# Designing a minibinder for an EF-Tu-like domain

The target is the translation elongation factor EFTu-like domain-containing protein from Ruania.

Target sequence: MFWRKRKAKDSATTTGPTEFTAGSLTVESVFTITGRGTVVAGTVDSGSLAEGQHVTVLRSGQVVVASRIAGVEMFQQRGTVAEAGVQAGLLLEGVHRTMVEPGDVVVG

Starting binder: PSEEMMEQYKELAEDLQKKYPGHPLVIFFNLMAQGYPVEPGGTLLISKISKKDVEEFARKYPLVAEILRKLYEAQ

Co-folded model of the target and the binder:
């Protein structure tokens, strides 16, 4: 405990500013689960995206909406985390289907 | 949805993943197979699946043929 200020924050994150925050998925498709909300589907471009994670939807680099991943669906794969290269559906909290479109990027 | 319908959604998702790997309808039908009331609104890219294959899936999976027709008509 000889140093606590800087190392505690660095140690808690173990991150540089961007290397560990960049989970991203480019939206290929949008659909709705009645009574639950909007699902965006695509393949994770980099990093990972997880259930419970706060995310931002970007369109041409501009914020469209902020949300939280309420669920992750993957074909023949159980879990709450979608890794880079995996196709996933992300249920976005509080997002109406008209707010998002293909080409949007979900970033965590 | 009946247990029989959910099984056909599951088998359709498997066939789709095999012939059209990574197609968004794989996720769609995978959710339908779990009994979620997934709506076909929005962009599901069914136009990327050949008409011949859509017709073949509809014949093979008659309990889910109506959703396939609705998706196809919406394109």

All structures and binding outcomes here are computed predictions, not measurements.

## The binder's second helix and neighbouring strand

Q: In the binder, Q17 rests on target F75, and I27 sits among target F31, E73, M74, Q87 and A88. Binder E39 hydrogen-bonds to target T32 and T34, while L45 grazes target E28. What does Q17→V + I27→P + E39→D + L45→Y do?

A: The design scores far below the starting binder, which remains the running best. No reliable binding pose emerges. Proline may disrupt the second helix at a central contact, but the changes cannot be judged separately.

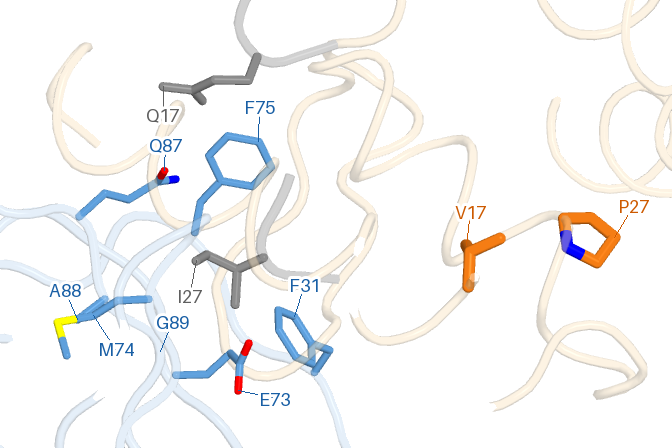
I27→P and Q17→V are overlaid on the earlier pose near target F31, E73 and F75, with old side chains gray, new ones orange and target residues blue. Each close-up shows one of several predicted models, with close polar atoms joined by dashes; some don't hold up in repeat predictions, and the text doesn't count them.

Q: Binder N30, in the second helix, hydrogen-bonds to target E73; I67, in the fourth, has no lasting target contact. How does N30→R + I67→L fare?

A: The pair is predicted to be very damaging and is dropped. R30 forms a salt bridge with target E73, bonds to the M74 backbone and lies against F75, while L67 stays clear of the target. These attractive contacts do not explain the loss.

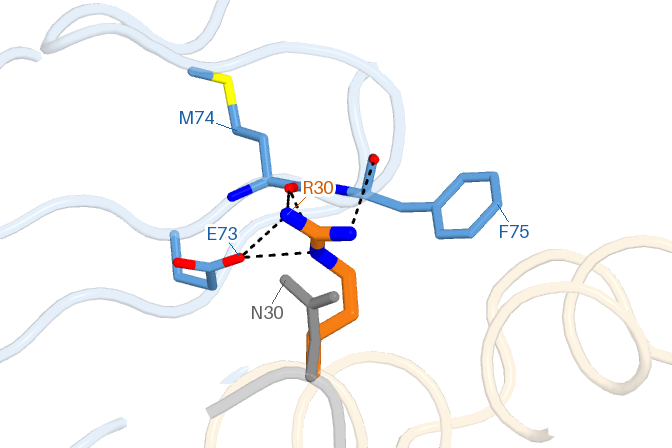
N30→R is shown with target E73, M74 and F75.

Q: The backbone of binder loop residue H23 bonds to target Q87, and strand residue V38 leans on target F31. What comes of H23→T + V38→I?

A: The design scores about level with the running best and is not adopted. Both contacts persist, plausibly because threonine offers the same backbone and isoleucine resembles valine. Elsewhere, gains and losses may cancel: binder E39, for example, trades its bond to target T34 for a salt bridge with R97.

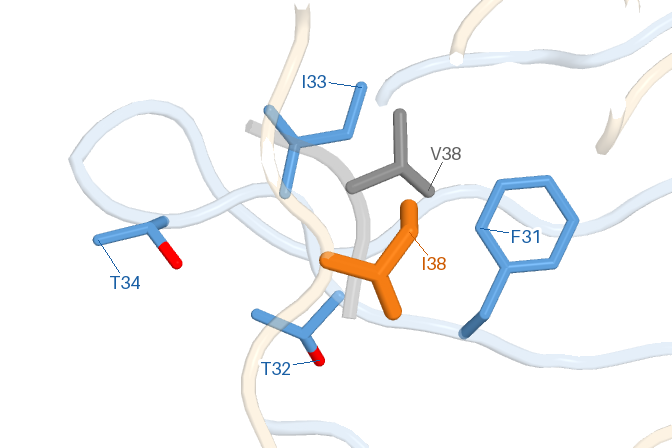
V38→I is shown beside target F31, T32, I33 and T34.

Q: Binder G41, in the loop after the strand, only brushes target V30 and F31. What is the effect of G41→A?

A: It scores far below the running best and is discarded. The complex has no dependable pose. In this sequence, the loop may need glycine's flexibility or small size.

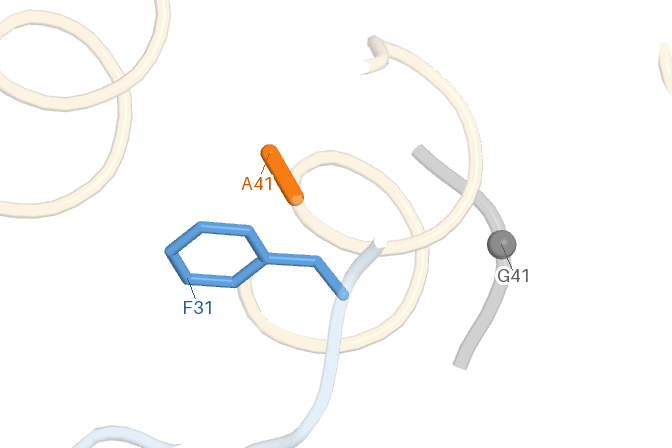
G41→A is overlaid on the earlier pose beside target F31.

## The surfaces around target F75 and F31

Q: Binder Q17, in the first helix, lies against target F75. How does Q17→K compare?

A: The change is predicted to be advantageous and gives a new running best. K17 still touches F75, perhaps because lysine's long hydrocarbon stem suits an aromatic ring. Binder E14 also gains a hydrogen bond to target Q76, and N30 one to the target's M74 backbone, so the benefit may be partly indirect.

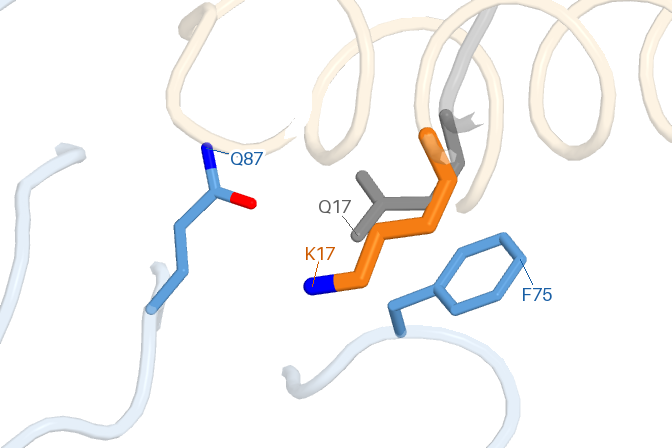
Q17→K is shown with target F75 and Q87.

Q: Along the binder's second helix, I27 and F28 meet target F31, L31 touches target I33 and E73, and Q34 hydrogen-bonds to E73. What follows from I27→L + F28→L + L31→I + Q34→I?

A: The design scores far below the running best and is set aside. It finds no convincing pose. Reshaping this hydrophobic face while removing a polar partner for E73 probably spoils the fit, though no single change can be blamed.

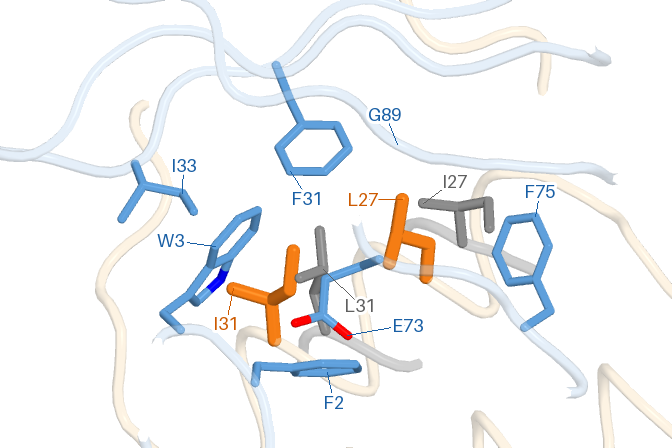
I27→L and L31→I are shown with target residues including F31, I33, E73 and F75.

Q: Binder V38 sits against the ring of target F31. What happens with V38→A?

A: The change is predicted to be highly damaging, so valine stays. A38 loses F31 and only skims target T32 and I33, while binder N30 loses a bond to the target's Q76 backbone. Since isoleucine was tolerated in an earlier pair, the position seems to need enough hydrophobic bulk to reach the ring.

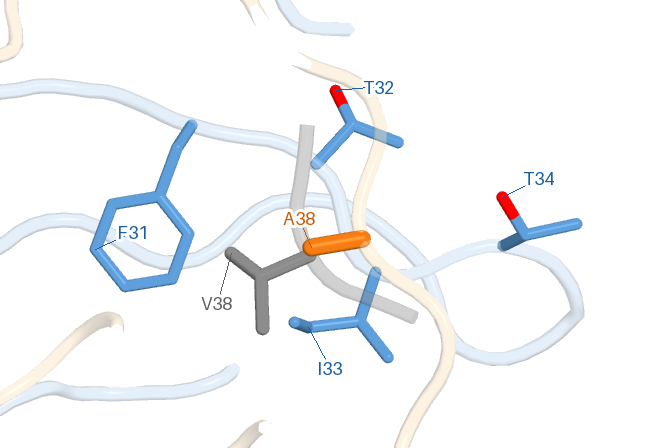
V38→A is shown beside target F31, T32, I33 and T34.

Q: Binder N30 now hydrogen-bonds to target E73 and the backbones of M74 and Q76, and touches F75. How does N30→V score?

A: It falls far below the running best and is not kept. V30 retains only the F75 contact, and binder E14 no longer rests on target Q76. Valine's side chain cannot hydrogen-bond, which likely leaves this polar patch short of a partner.

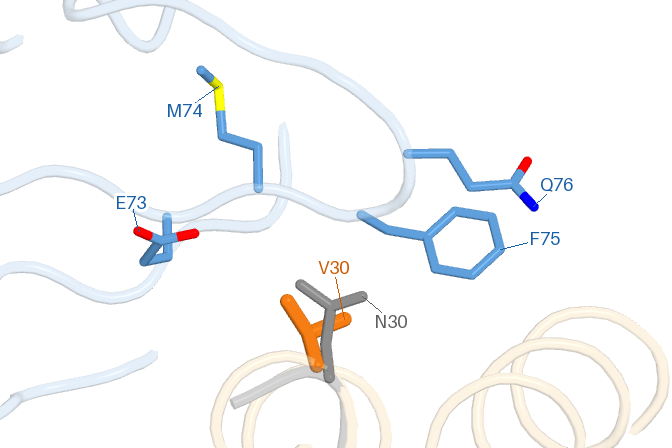
N30→V is shown with target E73, M74, F75 and Q76.

## The binder's loops and flanking helices

Q: Binder E14 contacts target F75 and Q76, and P24 touches target S29. Binder P37 rests on target I33 and pairs backbones with T34, as E39 does with T32. What does E14→D + P24→Y + P37→S + E39→Y bring?

A: The set is predicted to be severely damaging, and the running best stands. No trustworthy pose remains to inspect. Tyrosine could crowd position 24, or the strand pairing could be disturbed, but the cause is unresolved.

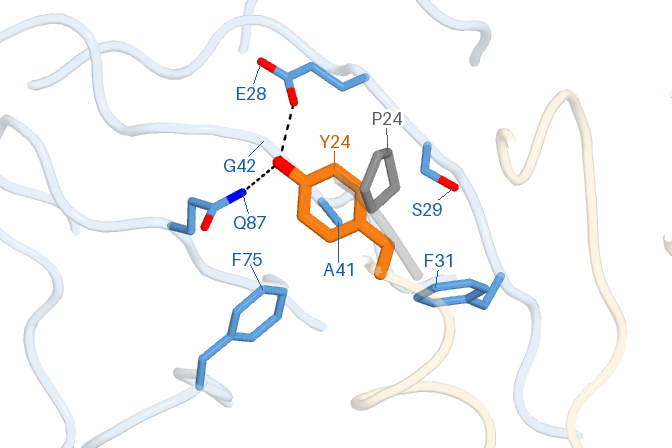
P24→Y is shown with target residues including E28, S29, F31 and Q87.

Q: Binder K10, in the first helix, grazes target Q76, and N30 bonds to target E73, M74 and Q76. Binder P37 lies on target I33 and T34, and G41 brushes target V30 and R97. How does K10→R + N30→S + P37→E + G41→A fare?

A: The design scores above the running best and replaces it. Binder R10 and A13 now touch target F75, although E14 loses target Q76. Binder S30 keeps the bond to target E73, and E37 keeps the backbone pairing with target T34. Binder A41 nestles against target V30 and R97 and bonds backbone to backbone with V30, possibly extending the pairing between the chains. No change earns the credit alone. G41→A was very damaging by itself, so its effect appears to depend on the surrounding sequence.

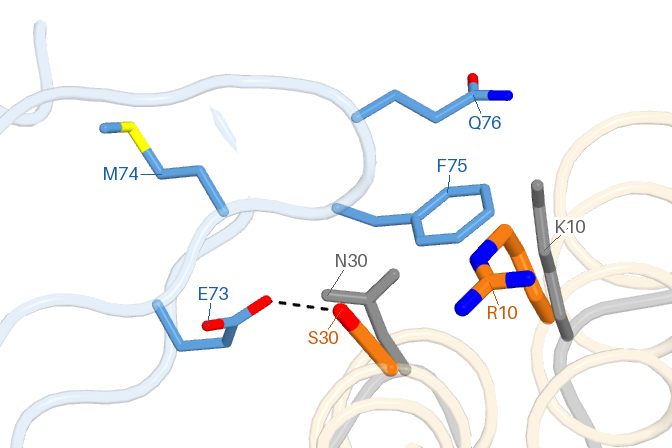
N30→S and K10→R are shown with target E73, M74, F75 and Q76.

Q: With binder A41 bonded to the target's V30 backbone and touching R97, what does A41→L do?

A: It scores far below the running best, and alanine is retained. L41 loses the backbone bond and makes only glancing contact with target V30, F31 and R97. Leucine is probably too large to let the backbones meet.

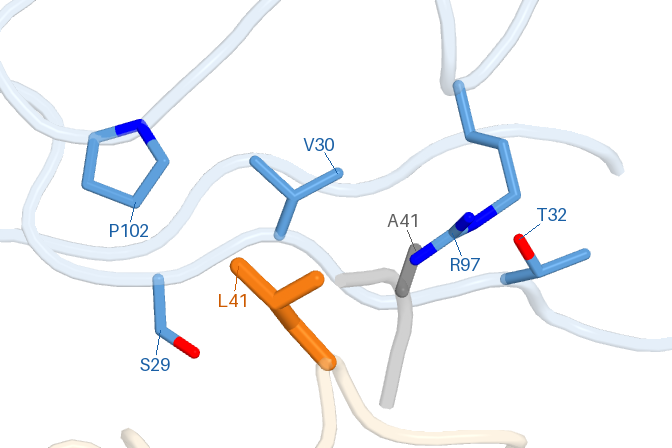
A41→L is shown with target S29, V30, T32, R97 and P102.

Q: Binder P24 begins the second helix, against target S29. What is the result of P24→F?

A: The change is predicted to be damaging and is left out. F24 keeps S29 and also reaches target F31, so lost contact is not the explanation. Proline often suits the start of a helix, and its rigidity may matter more than added surface.

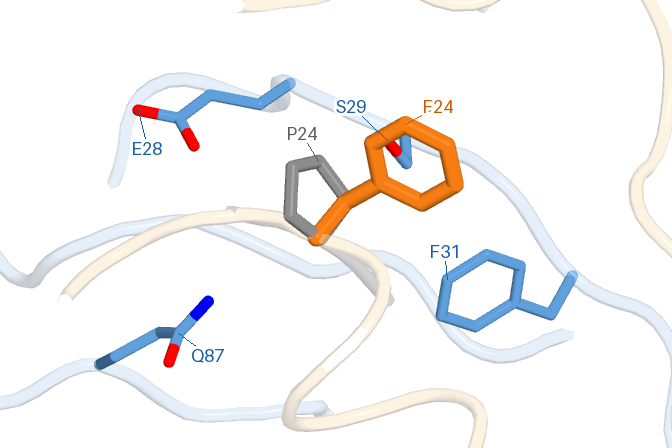
P24→F is shown with target E28, S29, F31 and Q87.

Q: Neither binder L44, in a loop, nor K52, in the third helix, consistently touches the target at this stage. How does L44→I + K52→E compare?

A: The pair is predicted to be tolerated, with no real gain, and the running best is unchanged. Neither new residue settles against the target, which may be why even a charge reversal matters little.

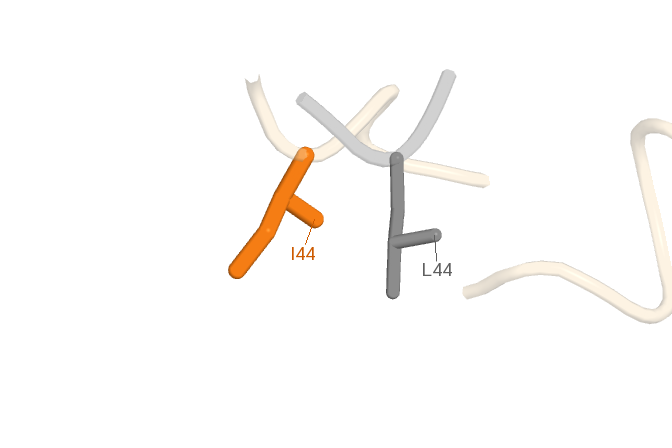
L44→I is shown, with no target residue near enough to draw.

## Side chains bordering target F31

Q: Binder E14 touches target F75, while I27 fits against target F31, A41, Q87 and A88. What comes of E14→N + I27→L?

A: The design scores below the running best and is not carried forward. N14 bonds to target Q76 instead of touching F75. L27 keeps target Q87 and A88 but exchanges F31 and A41 for M74 and F75. Binder A13 also loses target F75, and S30 loses its bond to target E73. Isoleucine's shape may fit better, though either change could be responsible.

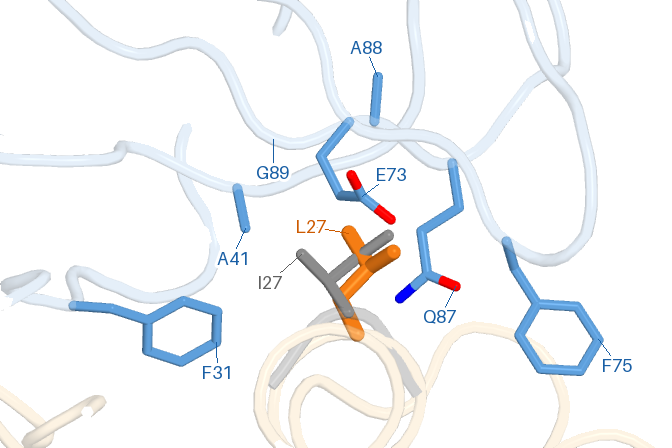
I27→L is shown with target residues including F31, A41, F75, Q87 and A88.

Q: Binder loop residue T43 skims target S29 and P102, and L44 has no stable contact. What does T43→P + L44→I do?

A: The combination is predicted to be advantageous and becomes the running best. The P43 backbone hydrogen-bonds to target S29, and I44 now lies against target F31. L44→I brought no gain alongside K52→E, which suggests that proline shapes the loop so that isoleucine can reach the ring.

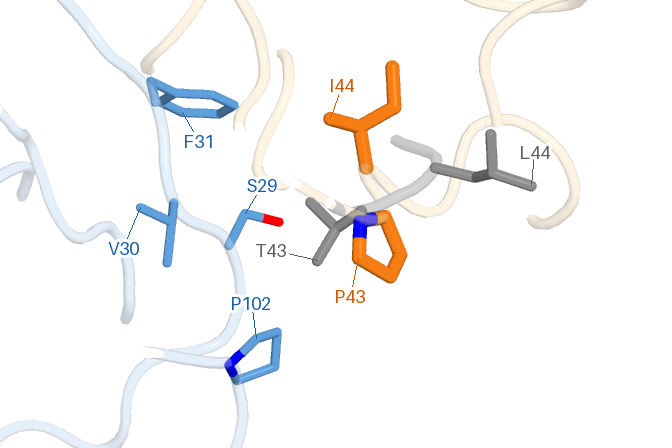
T43→P and L44→I are shown with target S29, V30, F31 and P102.

Q: Binder F28 meets target F31, while S30 bonds to target E73 and touches F75. How does F28→M + S30→R fare?

A: The design scores far below the running best and is dropped. M28 still touches target F31, and R30 makes a salt bridge with target E73 and a bond to the M74 backbone. However, binder R10 loses target F75, and I27 loses target F31 and A41. Both designs with R30 fare poorly, hinting that arginine is too bulky here, although it is never tested alone.

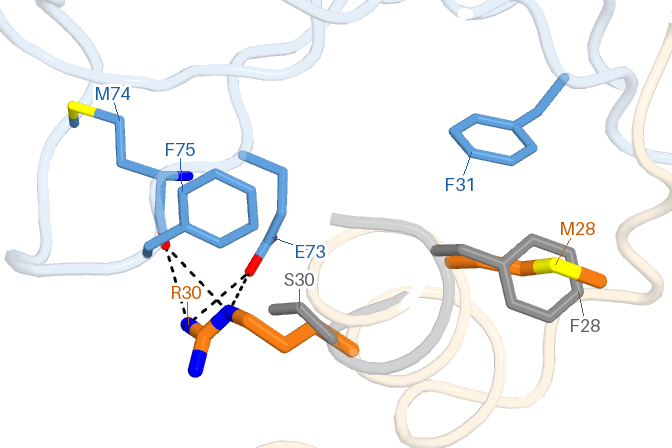
S30→R and F28→M are shown with target F31, E73, M74 and F75.

## What this target wants

The best design carries K10→R + Q17→K + N30→S + P37→E + G41→A + T43→P + L44→I. It scores far above the starting binder, and its interface is predicted with confidence.

Final binder: PSEEMMEQYRELAEDLKKKYPGHPLVIFFSLMAQGYEVEPAGPILISKISKKDVEEFARKYPLVAEILRKLYEAQ

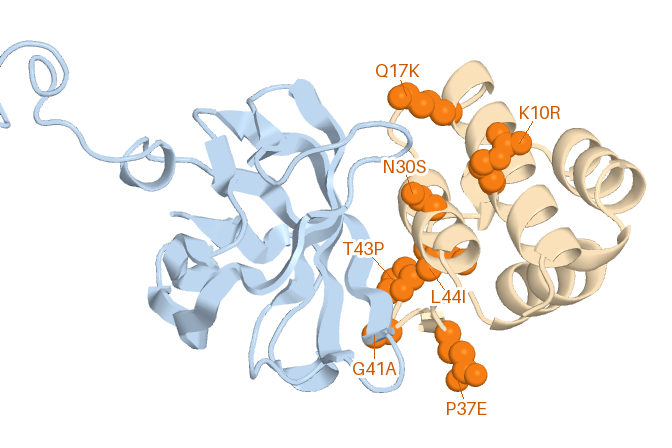
The final complex shows the target in pale blue and the binder in pale orange, with side chains that differ from the start as orange spheres.

The predictions favor hydrophobic cover for the target's exposed rings. Binder I27, F28, V38 and I44 surround target F31, with L31 and Y36 on nearby target I33. Binder R10, A13, E14, K17 and V26 gather around target F75, where lysine is preferred to glutamine at position 17. Target E73 appears to want compact, neutral hydrogen-bonding partners, supplied by binder S30 and Q34.

The favored design also relies on backbone bonds. Binder E37, E39 and A41 pair with target T34, T32 and V30, while binder P43 bonds to target S29, and binder G22 and H23 to target Q87. Binder position 41 should stay small, with alanine suitable only in the right context.

In the binder, the predictions argue against alanine at 38, leucine at 41, valine at 30 and an aromatic ring in place of P24. Less certainly, they disfavor arginine at 30 and replacing I27. An added salt bridge or ring contact does not by itself improve predicted binding.